# Designing a nanobody against a phage KP32 depolymerase

A phenylalanine sits on a helix among charged and small side chains, the only aromatic residue in the site considered here. The target is the peptidase S74 domain of capsule K3-specific depolymerase 1 from Klebsiella phage KP32.

Target sequence: SDSRKKSFIKPIDEALLDAWETIPFSQWKLNDSVAEKGSEARWHVGYIAQKVEESLQAFGLNAGDYGLITIGDDGFMLRMEECLVVEAAMIRRKLGLTYK

Starting nanobody: QVQLVESGGGMVQPGGSLRLSCAASGFTFGIYPMSWVRRAPGKGPEWVSTIISVSGSASYADSVKGRFTISRDNAKNTLYLQMNSLKPEDTALYYCARTIKKDGRFYFEHWGQGTQVTVSS

In silico complex, binder last:
Amino acid sequence: SDSRKKSFIKPIDEALLDAWETIPFSQWKLNDSVAEKGSEARWHVGYIAQKVEESLQAFGLNAGDYGLITIGDDGFMLRMEECLVVEAAMIRRKLGLTYK
Amino acid sequence: QVQLVESGGGMVQPGGSLRLSCAASGFTFGIYPMSWVRRAPGKGPEWVSTIISVSGSASYADSVKGRFTISRDNAKNTLYLQMNSLKPEDTALYYCARTIKKDGRFYFEHWGQGTQVTVSS
Repeated sequence: SDSRKKSFIKPIDEALLDAWETIPFSQWKLNDSVAEKGSEARWHVGYIAQKVEESLQAFGLNAGDYGLITIGDDGFMLRMEECLVVEAAMIRRKLGLTYK
Repeated sequence: QVQLVESGGGMVQPGGSLRLSCAASGFTFGIYPMSWVRRAPGKGPEWVSTIISVSGSASYADSVKGRFTISRDNAKNTLYLQMNSLKPEDTALYYCARTIKKDGRFYFEHWGQGTQVTVSS
């Protein structure tokens, strides 16, 4: 990504990586798919947005400060690409690899 | 509703051992750092130990380091404290606390009723 378009460039917050360690992975079926297809609805895997928010809160972070999650009147949304970057950085830190 | 129920306290001789348990309910247990805090007679609360994850992200007060081991079983929503080589100064009411880690510090949000540990001859 082009650095000329960005300000306040810094390493990922250590607290965000700490919080990320506690977020569970889940699988689910989408309600609309179950209503349409019943038992033929397929499983999806990922994070539950509310659990991401809860983990950030447990580590003193405000989820609204991060673009990886949007919490609005019409629901929760995750930017999965950013979530996976945080996951990778957390794993690298745990393994003693370069992450910052 | 968050509930934390401590158990496993009792009377024990110096040098003895006890294992405390804390049953948690009403929240997603595995997400939160969890702590043991104790209150000796006539004294304010003293942090004992905190565990962030099962994989060993644990810290201890200097007074208990090497003698106490904190652990958790997220499948059972249970926090443990193994206390070995107990001393009279470990006598206290031991509380289980749901914890927030912020700015390198631990803050205790919810507490149980505590379980009494008494170490005497």

All structures and binding effects below are computed, and none is measured. Numbering is sequential along each chain.

The nanobody's binding loops, CDR1 to CDR3, meet target Asp18 to Pro24 and Lys51 to Gly60, including that phenylalanine, Phe59. Each variant makes a mutation in the working design, the best nanobody so far, and is compared with it.

## 1. Thr28Gly

Q: What does Thr28Gly do in CDR1?

A: It underperforms in silico. Thr28 hydrogen-bonds to target Lys51, whereas the glycine variant has no reliable modelled pose. Losing the hydroxyl, loosening the loop or both may be responsible.

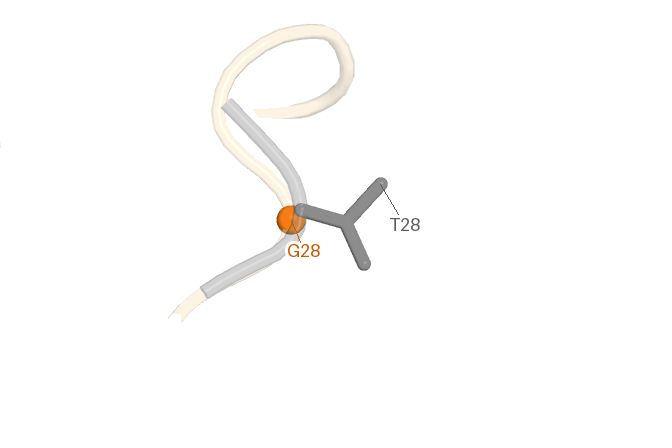
Thr28Gly, with the old binder overlaid on the new pose: old side chain gray, new residue orange, and no target residue (otherwise blue) close enough to draw. Only one of the repeated predictions is pictured each time, with dashes for its possible hydrogen bonds; the discussion ignores those that don't recur across predictions.

## 2. Thr99Val

Q: How does Thr99Val fare in CDR3?

A: It is predicted to be damaging. Thr99 only grazes target Ala58, yet with valine the complex becomes uncertain. So slight a contact does not explain the result.

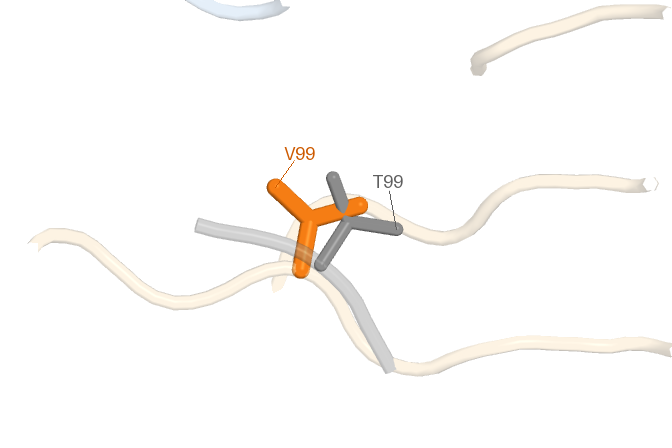
Thr99Val, old binder overlaid on the new pose, with no target residue nearby.

## 3. Lys101Arg

Q: What follows from Lys101Arg in CDR3?

A: A weaker binder is expected. Lys101 forms a salt bridge with target Asp18, makes a backbone-to-backbone hydrogen bond with Ala58 and rests against Phe59. Arginine yields no dependable pose, suggesting that positive charge alone is insufficient.

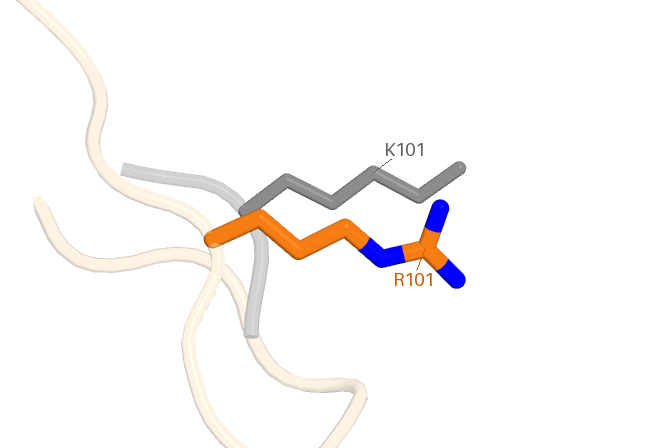
Lys101Arg, old binder overlaid on the new pose, with no target residue in range.

## 4. Lys101His

Q: And Lys101His at the same position?

A: This also underperforms in silico, with no trustworthy placement. Histidine is shorter and mostly neutral, so it probably cannot replace lysine's salt bridge to target Asp18.

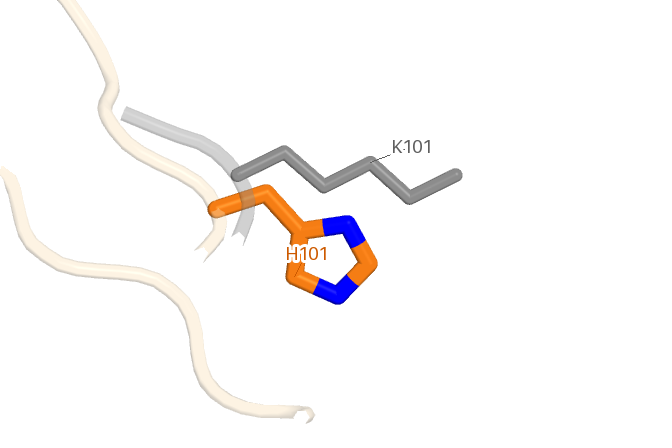
Lys101His, old binder overlaid on the new pose, with no target residue nearby.

## 5. Arg105Lys

Q: What is the effect of Arg105Lys in CDR3?

A: It slightly outperforms the starting nanobody in silico and enters the working design. Neither residue touches the target consistently, so the contacts leave this small gain unexplained.

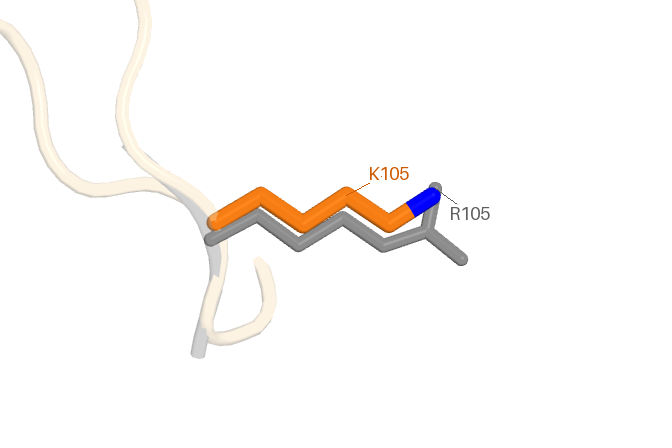
Arg105Lys, with no target residue close enough to draw.

## 6. Ser57Ile

Q: How does Ser57Ile fare in CDR2?

A: It is predicted to be damaging. Ser57 lightly brushes target Glu21, and the isoleucine variant cannot be placed reliably. A larger, nonpolar group may be unwelcome beside that carboxylate.

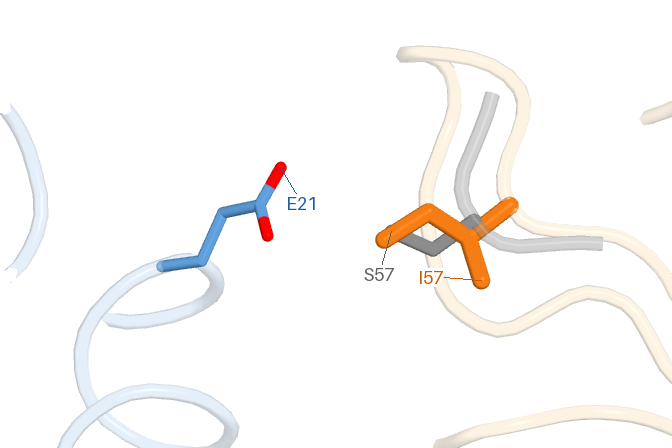
Ser57Ile with target Glu21.

## 7. Ser55Gln

Q: What does Ser55Gln do in CDR2?

A: It is predicted to be tolerated, without gain, so serine stays. In the working design, Ser55 hydrogen-bonds to target Glu21 and Lys94, while glutamine simply lies against Glu21.

Elsewhere, binder Ile31 loses its backbone hydrogen bond to target Thr22. Binder Lys101 loses its salt bridge to target Asp18 but gains a backbone-to-backbone bond with Gly60. The contacts do not show why this comes out even.

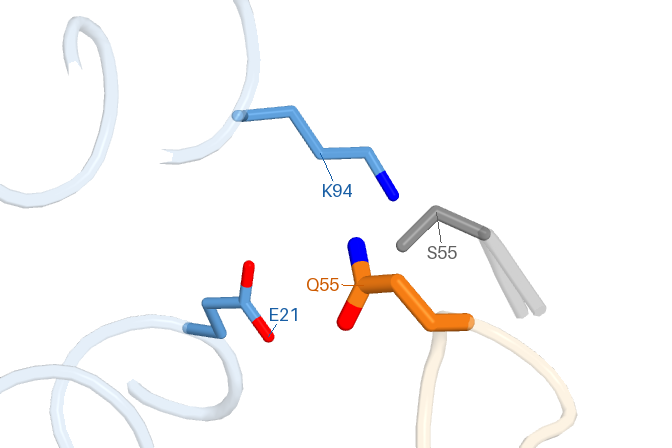
Ser55Gln with target Glu21 and Lys94.

## 8. Ile52Phe

Q: What follows from Ile52Phe in CDR2?

A: A much weaker binder is expected. Ile52 sits against target Phe59, and no convincing complex emerges after the mutation. The rigid ring may be too bulky for this hydrophobic contact.

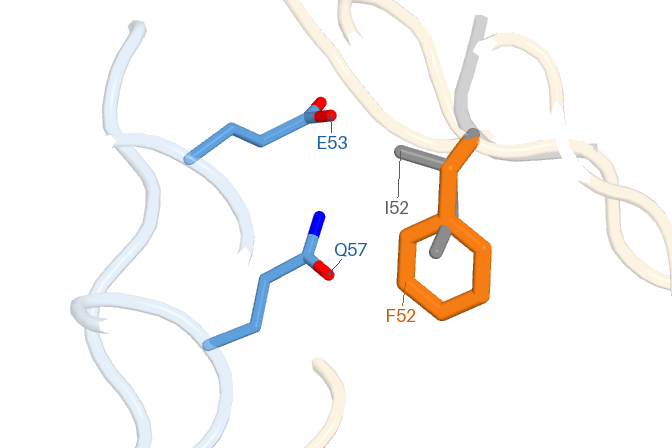
Ile52Phe, old binder overlaid on the new pose, with target Glu53 and Gln57.

## 9. Tyr32Lys

Q: How does Tyr32Lys fare in CDR1?

A: It underperforms badly in silico, leaving the pose uncertain. Tyr32 hydrogen-bonds to target Glu54 and lies across Glu54 and Ala58. Lysine could in principle pair with the glutamate, but charge apparently cannot substitute for the ring's broad surface.

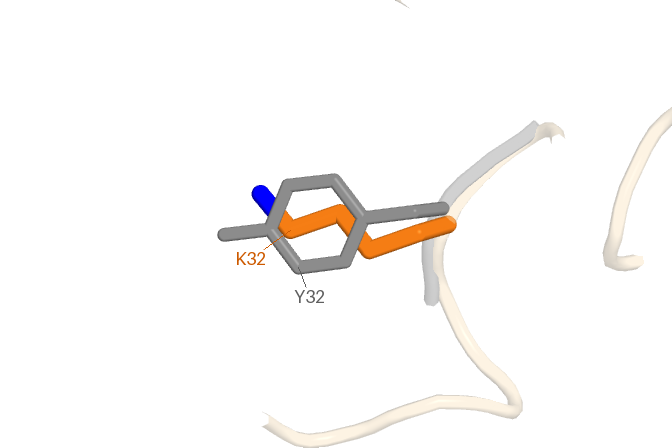
Tyr32Lys, old binder overlaid on the new pose, with no target residue nearby.

## 10. Thr28Gly

Q: What does Thr28Gly do now that the working design carries Arg105Lys?

A: It is again predicted to be damaging, this time with an interpretable pose. Thr28 hydrogen-bonds to and leans on target Lys51, whereas glycine keeps no lasting contact. Binder Ile31 also loses touch with target Pro24, suggesting that threonine helps position the loop.

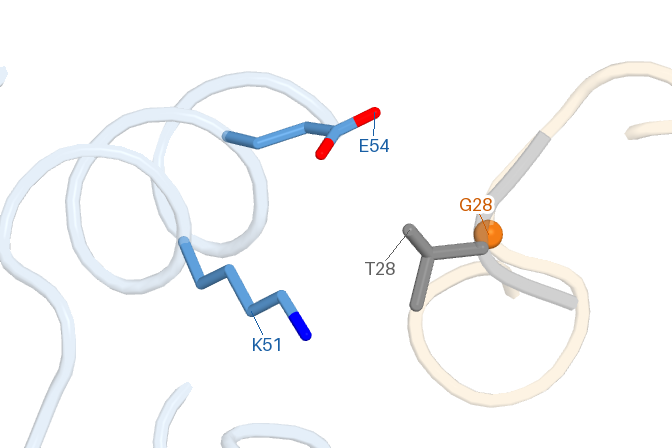
Thr28Gly with target Lys51 and Glu54.

## 11. Lys101Thr

Q: What is the effect of Lys101Thr in CDR3?

A: The variant is expected to bind much more weakly, and its placement is unresolved. Threonine could in principle keep the backbone bond to target Ala58, but it lacks the reach and charge for a salt bridge with Asp18.

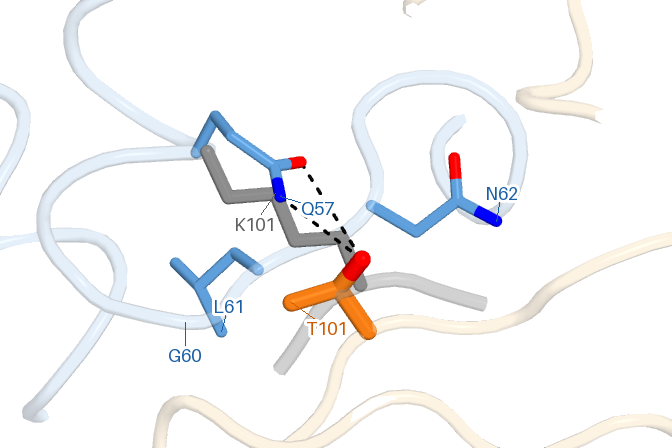
Lys101Thr, old binder overlaid on the new pose, with target Gln57, Gly60, Leu61 and Asn62.

## 12. Lys102Leu

Q: What about Lys102Leu, one position along?

A: It is predicted to be severely damaging. Lys102 rests on target Gly60, in a loop, and leucine gives no reliable pose. A flexible chain with a water-friendly tip may suit this spot better than a branched hydrocarbon, though that contact hardly explains so large a loss.

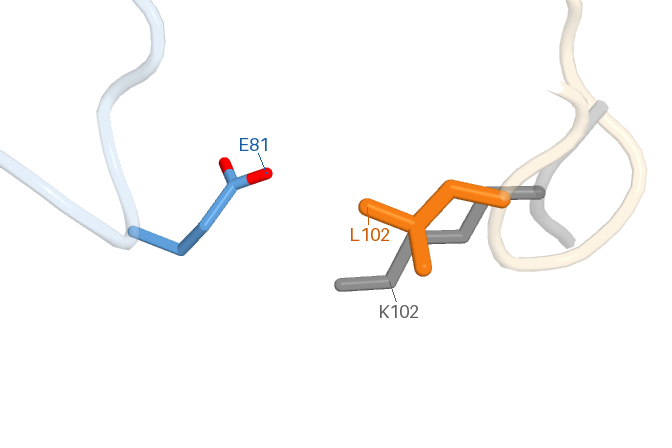
Lys102Leu, old binder overlaid on the new pose, with target Glu81.

## 13. Ser55Asn

Q: How does Ser55Asn fare in CDR2?

A: It roughly matches the working design in silico and is not kept. Serine's hydrogen bonds to target Glu21 and Lys94 give way to a bond from asparagine's backbone to Lys94. As with glutamine, the bond to Glu21 appears dispensable.

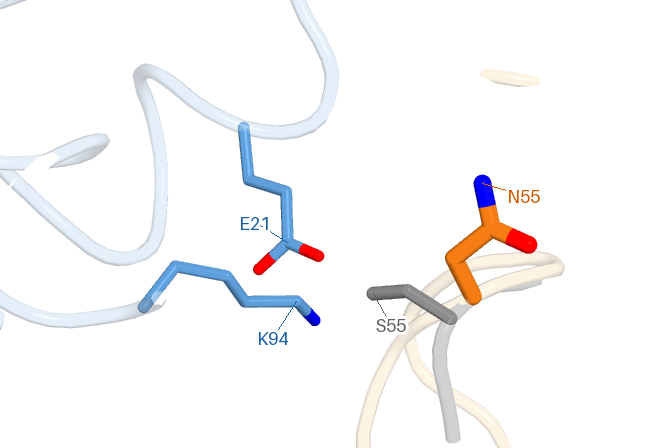
Ser55Asn with target Glu21 and Lys94.

## 14. Ser53Tyr

Q: What follows from Ser53Tyr in CDR2?

A: A much stronger binder is expected, and the mutation joins the working design. Ser53 hydrogen-bonds to target Glu21. Tyrosine instead lies against Glu21 and Thr22 and hydrogen-bonds to the backbone of Asp18. The gain plausibly comes from covering more of the helix while still satisfying a hydroxyl.

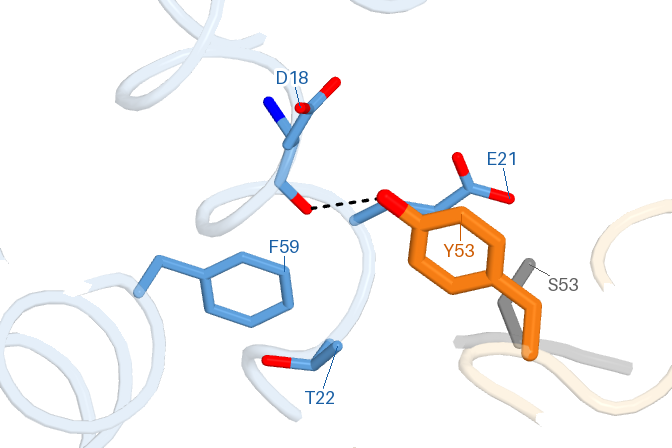
Ser53Tyr with target Asp18, Glu21, Thr22 and Phe59.

## 15. Ile52Val

Q: What does Ile52Val do in CDR2?

A: It underperforms by a wide margin in silico, with no dependable pose. Valine is one carbon smaller and may fall short of target Phe59. Together with the phenylalanine result, this suggests a narrow size requirement.

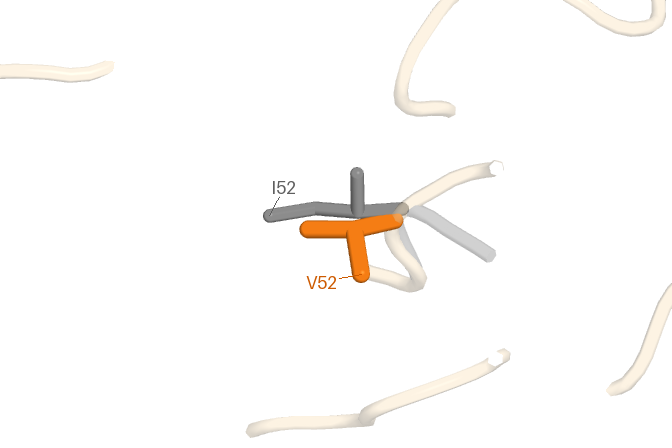
Ile52Val, old binder overlaid on the new pose, with no target residue in range.

## 16. Asp103Ser

Q: What is the effect of Asp103Ser in CDR3?

A: It is predicted to be neutral, and aspartate stays. Neither residue makes a persistent target contact, consistent with the charge mattering little here.

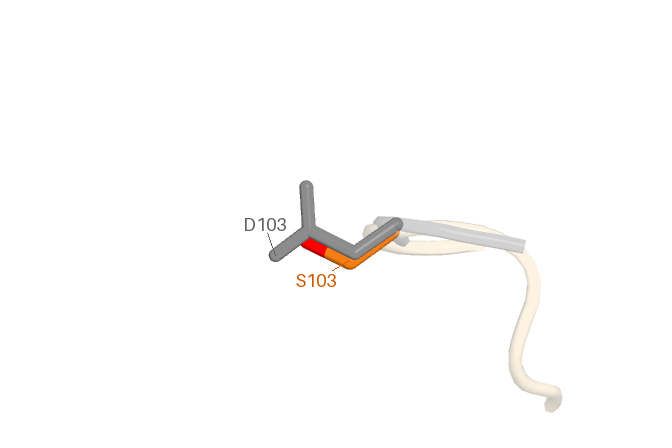
Asp103Ser, with no target residue close enough to draw.

## 17. Tyr32Trp

Q: How does Tyr32Trp fare in CDR1?

A: It is predicted to be advantageous and is kept. Like tyrosine, tryptophan hydrogen-bonds to target Glu54 and covers Glu54 and Ala58, but it also reaches Gln57. Binder Thr28 gains side-chain and backbone hydrogen bonds to target Glu54, and binder Ile31 now presses against target Thr22. The larger ring system may seat the whole loop more snugly.

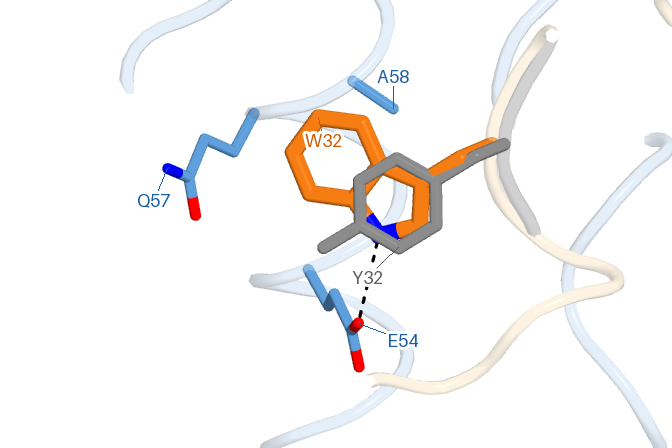
Tyr32Trp with target Glu54, Gln57 and Ala58.

## What this target wants from a binder

The best design overall is Tyr32Trp/Ser53Tyr/Arg105Lys. It far outperforms the starting nanobody in silico, and its interface is predicted with confidence.

Final nanobody: QVQLVESGGGMVQPGGSLRLSCAASGFTFGIWPMSWVRRAPGKGPEWVSTIIYVSGSASYADSVKGRFTISRDNAKNTLYLQMNSLKPEDTALYYCARTIKKDGKFYFEHWGQGTQVTVSS

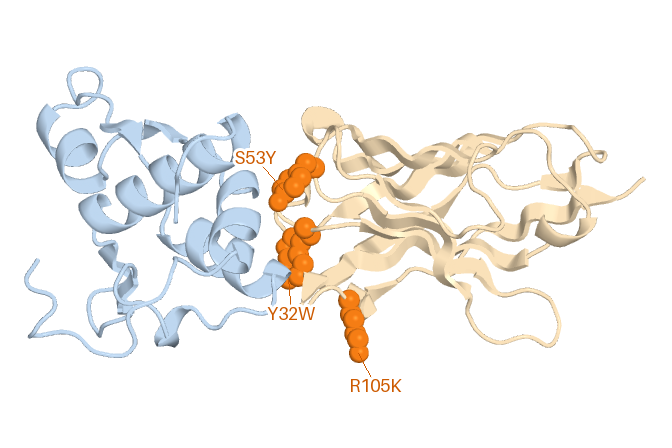
The final complex, with the target pale blue, the binder pale orange and the Tyr32Trp/Ser53Tyr/Arg105Lys side chains as orange spheres.

The predictions favor aromatic side chains that both cover a helix and donate a hydrogen bond: tryptophan at binder position 32, over target Glu54, Gln57 and Ala58, and tyrosine at 53, over target Glu21 and Thr22 and reaching Asp18.

Target Phe59 is met by binder Pro33, Ile52 and Lys101. Among the residues tried, the predictions prefer medium-sized, hydrophobic isoleucine at 52 and lysine at 101, where it pairs with target Asp18. They also favor threonine at 28 for hydrogen bonding to target Lys51 and Glu54, and lysine at 102 beside target Gly60. Binder Ile31 and Pro33 belong to the interface, but no variant tests them.

The modelled results argue against resizing binder Ile52, replacing Lys101 even with arginine, trading the ring at 32 for lysine, or stripping Thr28 to glycine. They also discourage branched hydrophobic residues at 57, 99 and 102. Binder positions 55, 103 and 105 appear to accept polar substitutions with little change in predicted binding.